The target is Protein S100 from Boreoeutheria.

Target sequence: MPTDLEKALDSLIDVFHKYSLEKGNYHAIYRDDLRKLLTKECPHYTKNKDADTWFKELDVNADNAVNFEEYLVLVIKVGLAAHKESHKE

Starting binder sequence: SEEEREAEIRDLRRILIIIRILVAMLARRLRREKRAGRVSPSLRKLLEALEEILAEMESEGALDRSPELRRMHRSIADFIRALIREAERANQ

Folding the sequences together gives this model.
């Protein structure tokens, strides 16, 4: 059985693959697919911005898709939003 | 409560671990791009985004509850700053 860390990483990777498509030699999440990801996987913690605003913020290299590195930034931000809500001020 | 404190520390530790993983990936990418003679602007932008996230975590005071979290945060922040400087020098 994988460790707790390995299980968490597998889950994050599974979500990425569910919404990503091939883009040349790698996989990336396109705008419409990011909208689906936000709506289906983390709607509660991403409602503070619309999907287009999230996409512009995450697409750091401006290639009109969100790669895995950029996706991890979303994961981090969602994690912080969830943490903030559990300790709301 | 002790249970609430431990859960908070656990959540923040997991977030910091994910940040550290991404920083390690970006450090490896920086080394690769330096060998190729060109460090992309997106690498620095990602490092700066992570730096901003770490600053937000500190400003909210959540790290004050655990010396371990404060040490992890400082270590990651210092590493990010070093990588940003390295990326800037590589473009000189």
């Amino acid at each position: 059985m994988p460790t707790d860390l390995e299980k968490a990483l597998d889950s994050l990777i599974d979500v990425f693959h569910k919404y990503s498509l091939e883009k040349g030699n790698y996989h990336a999440i396109y705008r419409d697919d990011l909208r689906k990801l936000l709506t289906k996987e983390c709607p509660h913690y991403t409602k503070n911005k619309d999907a287009d605003t999230w996409f512009k913020e995450l697409d750091v290299n401006a290639d009109n898709a969100v790669n895995f590195e950029e996706y991890l930034v979303l994961v981090i931000k969602v994690g912080l939003a969830a943490h903030k809500e559990s300790h709301k001020e | 409560s002790e249970e609430e404190r431990e859960a908070e520390i656990r959540d923040l530790r997991r977030i910091l671990i994910i940040i550290r993983i991404l920083v390690a990936m970006l450090a490896r990418r920086l080394r690769r791009e330096k060998r190729a003679g060109r460090v992309s602007p997106s690498l620095r932008k990602l490092l700066e985004a992570l730096e901003e996230i770490l600053a937000e975590m500190e400003s909210e005071g959540a790290l004050d509850r655990s010396p371990e979290l404060r040490r992890m945060h400082r270590s990651i922040a210092d590493f990010i700053r070093a990588l940003i400087r390295e990326a800037e020098r590589a473009n000189q």

All structures and binding effects described here are computed, and it would take experiments to confirm them.

## Round 1: positions 8 and 22

With E8->T and L22->R, both in helix 1, the binder scores far below its parent, the starting design. In the parent, E8 lies against target H83 and H87, and L22 against target E69 and L72. The variant cannot be placed reliably on the target. A charge beside the target's nonpolar L72 is a plausible cause, but this round cannot separate the two mutations.

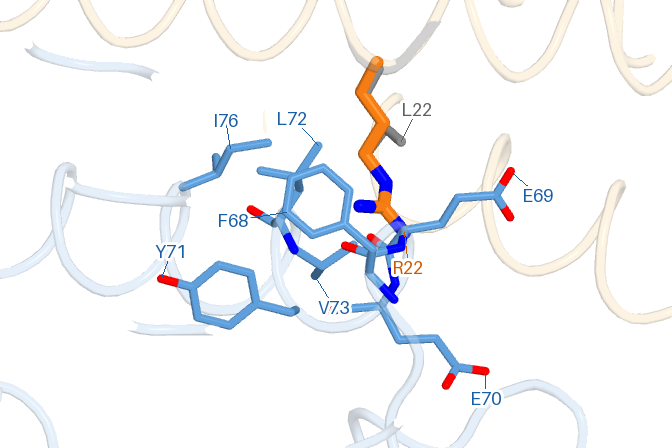
L22->R overlaid on the parent's pose near target E69, L72, V73 and I76, with the old side chain gray, the new one orange and target residues blue. Dashes in these pictures mark polar contacts in a single prediction; the discussion ignores those that don't recur across predictions.

## Round 2: positions 49 and 62

A49->M in helix 2 and A62->M in a loop together come out far ahead in the prediction. Neither alanine holds a steady contact, whereas M49 reaches target V60 and M62 settles against target L80, H83 and K84. Long, flexible, nonpolar side chains probably cover surface that alanine leaves exposed, though each one's share is unknown. This variant becomes the parent.

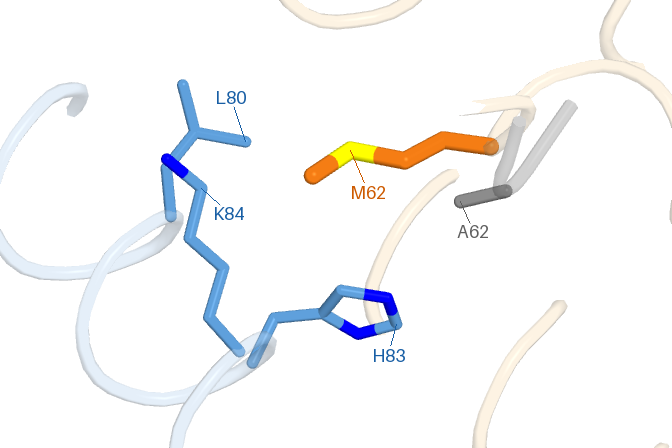
A62->M beside target L80, H83 and K84.

## Round 3: positions 8 and 62

The pair E8->L and M62->F scores level with the parent, which stays in place. Leucine meets target H83 and H87 as glutamate does, and phenylalanine keeps methionine's contacts with target L80, H83 and K84. This suggests that position 8 can do without its charge and that the loop accepts another large nonpolar residue.

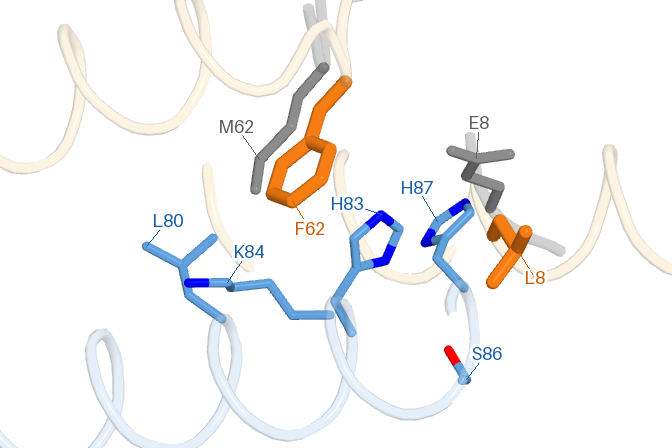
M62->F and E8->L with target L80, H83, K84 and H87.

## Round 4: position 17

I17->T, in helix 1, is predicted to be harmless, but brings no gain and is not kept. Both side chains touch target L5. Since the smaller, more polar threonine does as well, isoleucine's nonpolar bulk seems to add little here.

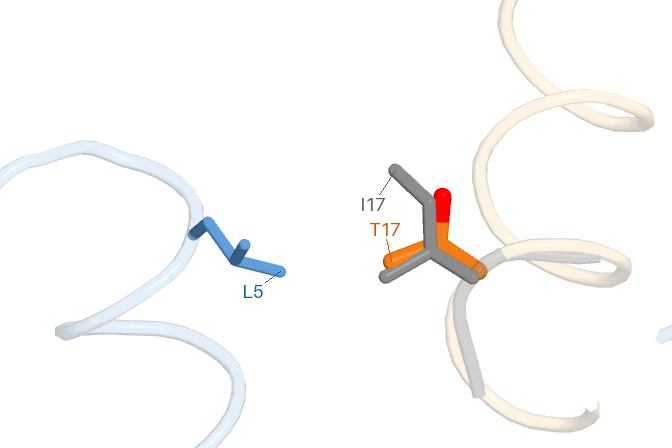
I17->T next to target L5.

## Round 5: position 22

On its own, L22->R comes out far behind in the prediction and is dropped. The parent's leucine rests on target E69 and L72, while the arginine variant has no dependable binding arrangement. Arginine could in principle pair with that glutamate, but fitting a long, charged group beside the target's leucine probably costs more. This mutation could by itself account for round 1.

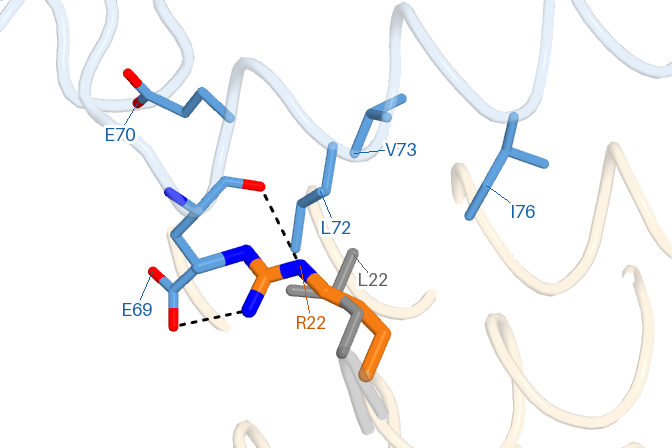
L22->R among target E69, L72, V73 and I76.

## Round 6: positions 12 and 42

Combining L12->Q in helix 1 with S42->L in helix 2 is predicted to be very harmful, and the parent stands. Its L12 contacts target H83, and its S42 sits against the target loop at V60 and N61. The variant's placement is too uncertain to show new contacts. Added polarity at 12, added bulk at 42, or both could be responsible.

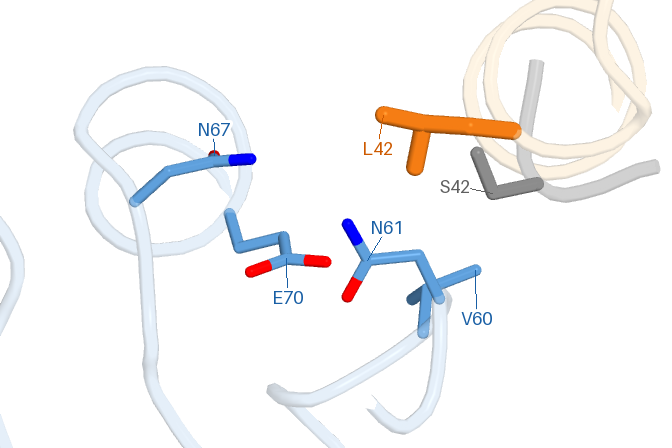
S42->L near target V60, N61, N67 and E70.

## Round 7: positions 18 and 71

I18->L and R71->A leave the prediction about even, and neither is kept. Leucine preserves the helix 1 contact with target I76, as might be expected of a similar nonpolar residue. Position 71, in helix 3, has no stable target contact before or after. Binder M25 picks up a contact with target L72, without evident benefit.

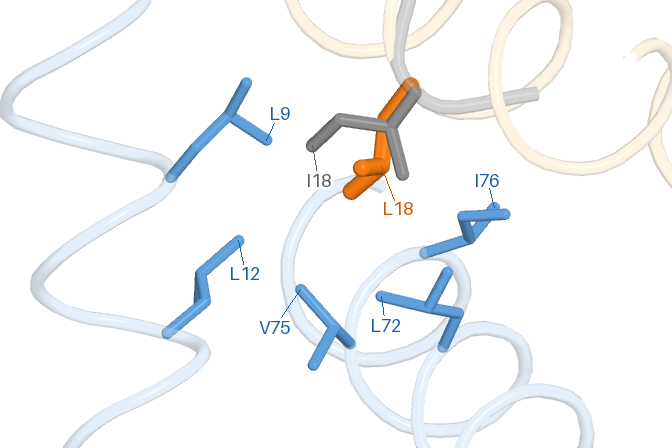
I18->L with target L9, L12, L72, V75 and I76.

## Round 8: positions 42 and 60

A variant carrying S42->L and E60->D, both in helix 2, scores far below the parent and is set aside. Position 42 still touches target V60 and N61, and the shorter aspartate retains the salt bridge to target K84, so the contacts do not explain the loss. S42->L also appears in round 6, which hints that leucine crowds the target loop, but E60->D may contribute.

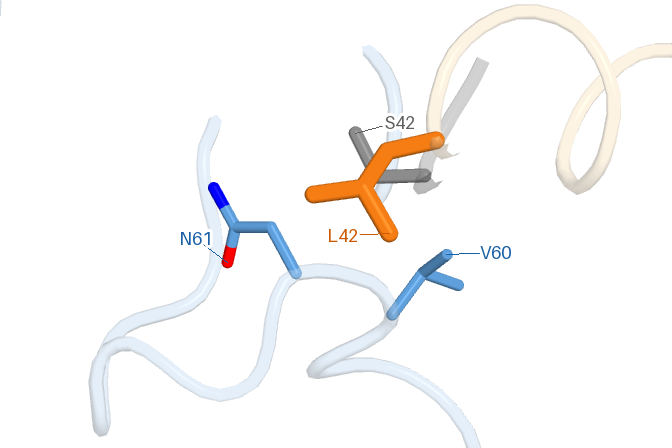
S42->L against target V60 and N61.

## Round 9: positions 25 and 29

M25->F and R29->Y, in helix 1, put the design far behind in the prediction, so the parent remains. There, M25 leans on target F68 and R29 forms a salt bridge with target E69. No trustworthy complex emerges for the variant. Tyrosine cannot supply the positive charge, and a rigid ring may fit less easily than methionine; either could matter.

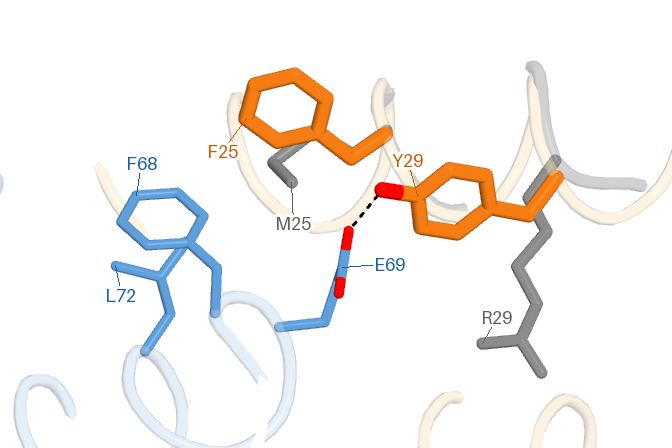
M25->F and R29->Y facing target F68, E69 and L72.

## Round 10: positions 8 and 18

Together, E8->T and I18->K score below the parent and are not carried forward. T8 stays against target H83 and H87 and adds a hydrogen bond to the latter. K18 touches target V75 as well as I76. Elsewhere, binder M25 gains a contact with target L72, and binder I17 loses its contact with target L5. The likeliest cost is lysine's charge among nonpolar residues, although the pairing leaves that unproven.

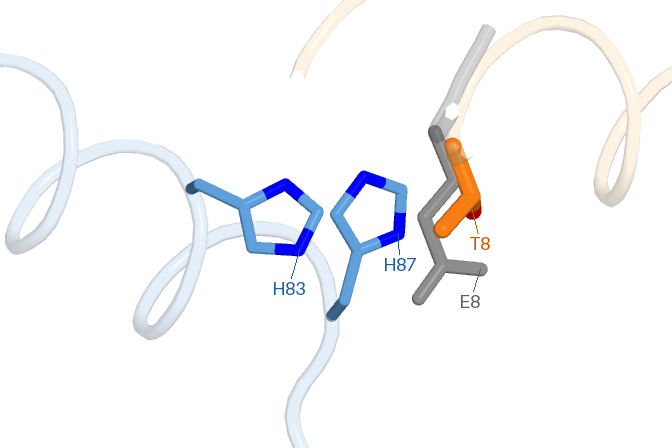
E8->T beside target H83 and H87.

## Round 11: positions 14 and 22

R14->H with L22->K is predicted to be strongly harmful, and both are dropped. In the parent, R14 only grazes target D4, while L22 sits against target E69 and L72. The variant finds no reliable position on the target. Given round 5, another positive charge at 22 is the stronger suspect.

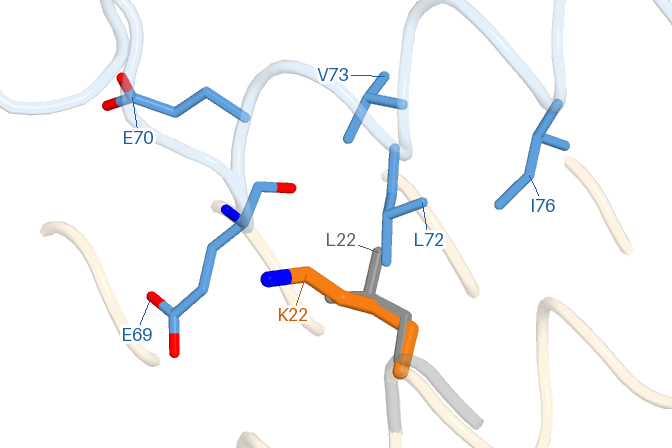
L22->K among target E69, L72, V73 and I76.

## Round 12: positions 8 and 14

With E8->A and R14->I in helix 1, the design comes out ahead in the prediction. A8 keeps the contact with target H87 but gives up H83, and I14 rests against target D4, which arginine only brushes. Alanine's preference for helices or the closer contact at 14 may help, but neither is tested alone. Both mutations enter the new parent.

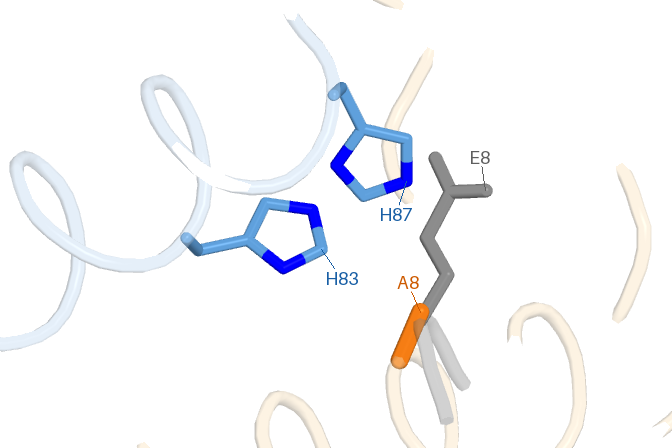
E8->A with target H83 and H87.

## Round 13: position 17

I17->G scores above the parent and is carried forward. Isoleucine lies against target L5, whereas glycine hardly reaches it. The contacts offer no clear reason for the gain, and glycine usually destabilizes a helix. Removing the side chain may relieve crowding that the branched threonine of round 4 leaves in place.

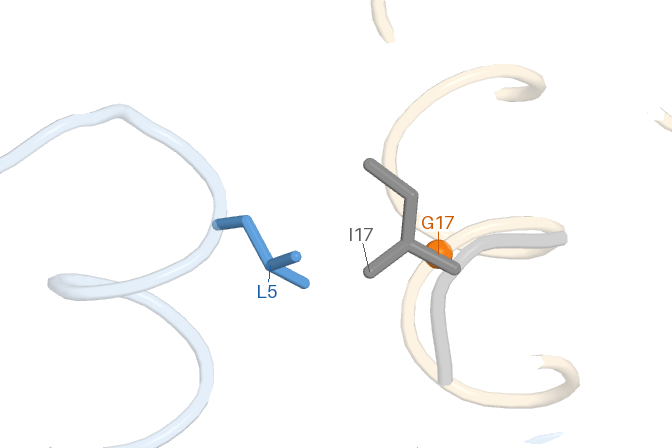
I17->G next to target L5.

## Round 14: positions 14 and 22

Introducing I14->F and L22->F leaves the variant far behind in the prediction, and the parent is retained. F14 trades target D4 for L5 and A8, while F22 adds target V73 and I76 to E69 and L72. Binder D11 now touches and hydrogen-bonds to target H83, and binder M25 meets target L72, but binder I21 loses target L9. These shifts along helix 1 suggest that the rings push it into a less favorable seat, despite the new contacts.

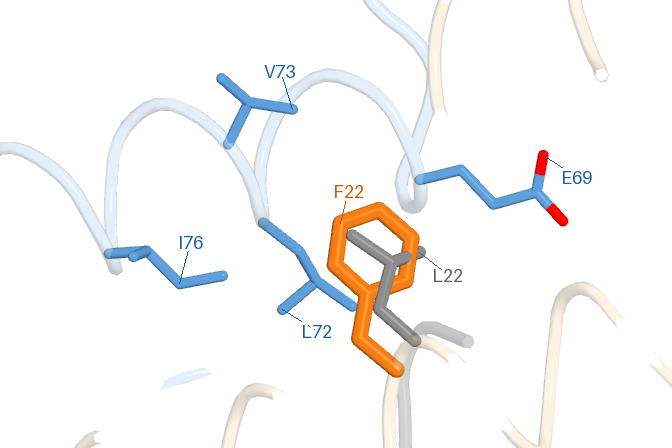
L22->F with target E69, L72, V73 and I76.

## Round 15: positions 4 and 12

E4->S and L12->Q are predicted to be harmless as a pair, and the parent is unchanged. Serine loses glutamate's faint contact with target H87. Glutamine stays against target H83 and adds a hydrogen bond to it, perhaps offsetting the loss of nonpolar surface. Although the parent differs, this tolerance points further toward S42->L as the problem in round 6.

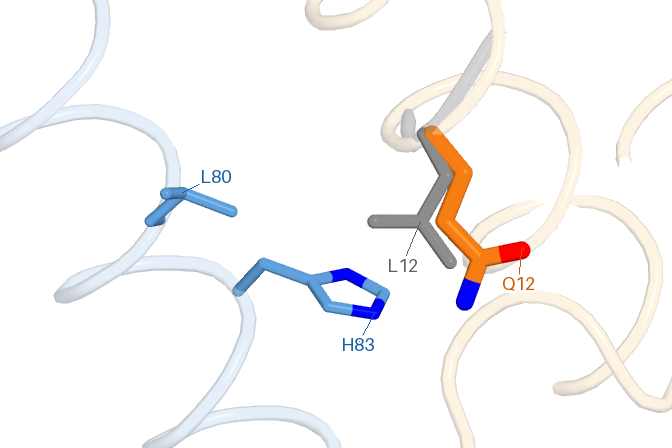
L12->Q near target L80 and H83.

## Round 16: positions 50 and 53

In helix 2, L50->A and I53->K score about the same as the parent and are not adopted. Alanine gives up a marginal contact with target I76. Lysine keeps isoleucine's contacts with target I76 and K77 and also reaches L80. Its hydrocarbon stem may do the packing while its charged tip stays in solvent.

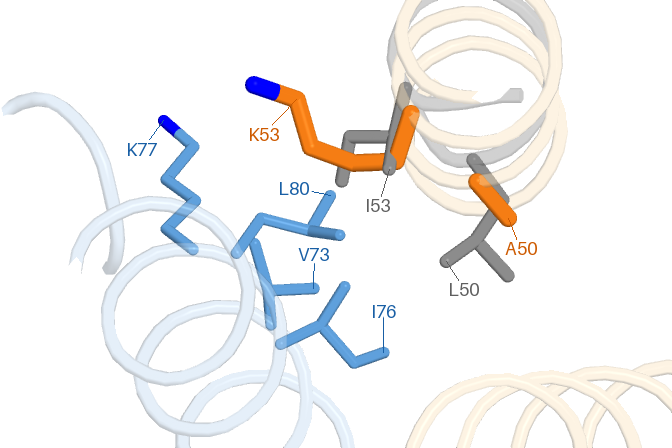
I53->K and L50->A with target V73, I76, K77 and L80.

## Round 17: positions 7 and 12

A7->E plus L12->I comes out level in the prediction, so neither is taken up. Alanine's light touch on target H87 disappears with glutamate, and isoleucine takes over leucine's contact with target H83. Position 7 appears peripheral, and position 12 again accepts a side chain of similar size.

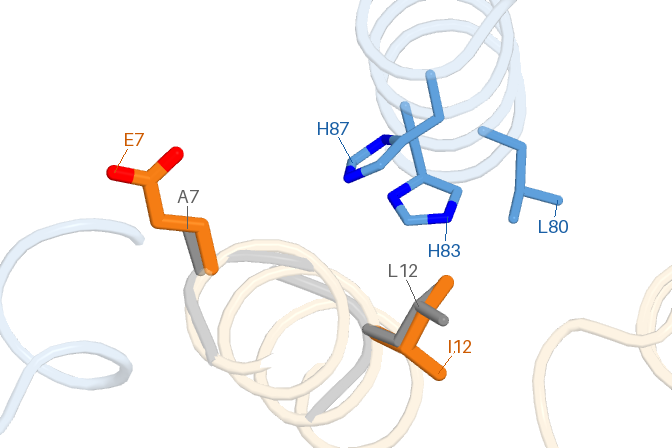
L12->I and A7->E beside target L80, H83 and H87.

## Round 18: positions 26 and 50

The combination of L26->P and L50->E scores far below the parent and is discarded. The parent's L26 contacts target E69 and its L50 skims target I76, but the variant cannot be positioned with any certainty. Proline probably disrupts helix 1, since it lacks a backbone hydrogen-bond donor. Position 50 accepts alanine in round 16, yet a charge there could also be costly.

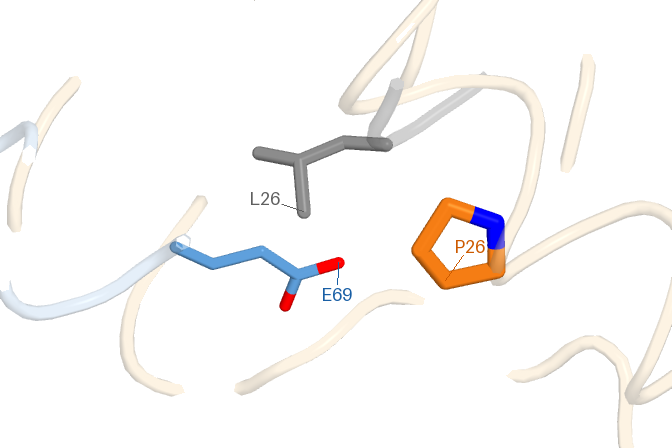
L26->P overlaid on the parent's pose, next to target E69.

## The resulting design

The best design is the parent from round 13, which comes out far ahead of the start in the prediction. It carries E8->A, R14->I, I17->G, A49->M and A62->M.

Final binder sequence: SEEEREAAIRDLRIILGIIRILVAMLARRLRREKRAGRVSPSLRKLLEMLEEILAEMESEGMLDRSPELRRMHRSIADFIRALIREAERANQ

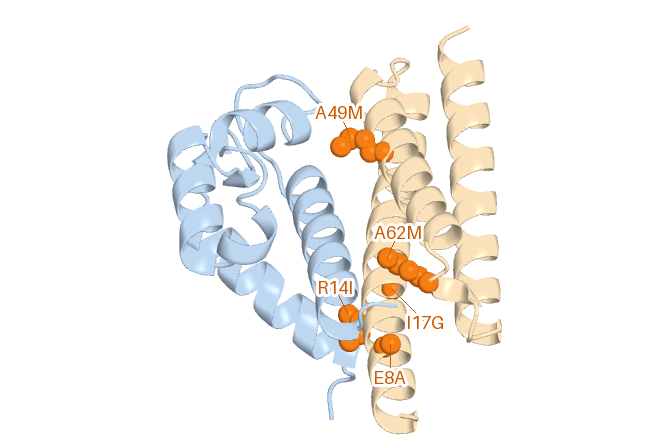
The whole final complex, with the target pale blue, the binder pale orange and side chains that differ from the start as orange spheres.

## What the target wants from a binder

The predictions favor a largely nonpolar face on helix 1: I15 against target G79 and L80, I18 and I19 against target I76, I21 against target L5 and L9, L22 against target E69 and L72, and M25 against target F68. Helix 2 adds L46 at target V60, I53 at target I76 and K77, and M57 at target L80. Salt bridges flank this surface, from binder R29 to target E69 and from binder E56 and E60 to target K84.

The largest predicted gain comes from long nonpolar side chains at binder positions 49 and 62, introduced together. Glycine is favored at 17, as is alanine at 8 paired with isoleucine at 14. Positions 12 and 53 appear to tolerate some polarity.

Above all, the predictions favor keeping leucine at binder position 22, where every variant with a charged or aromatic replacement falls far behind. On the less certain evidence of paired mutations, they also favor a small residue at 42, an uncharged aliphatic one at 18 and retaining M25 and R29, while avoiding proline at 26 and glutamate at 50.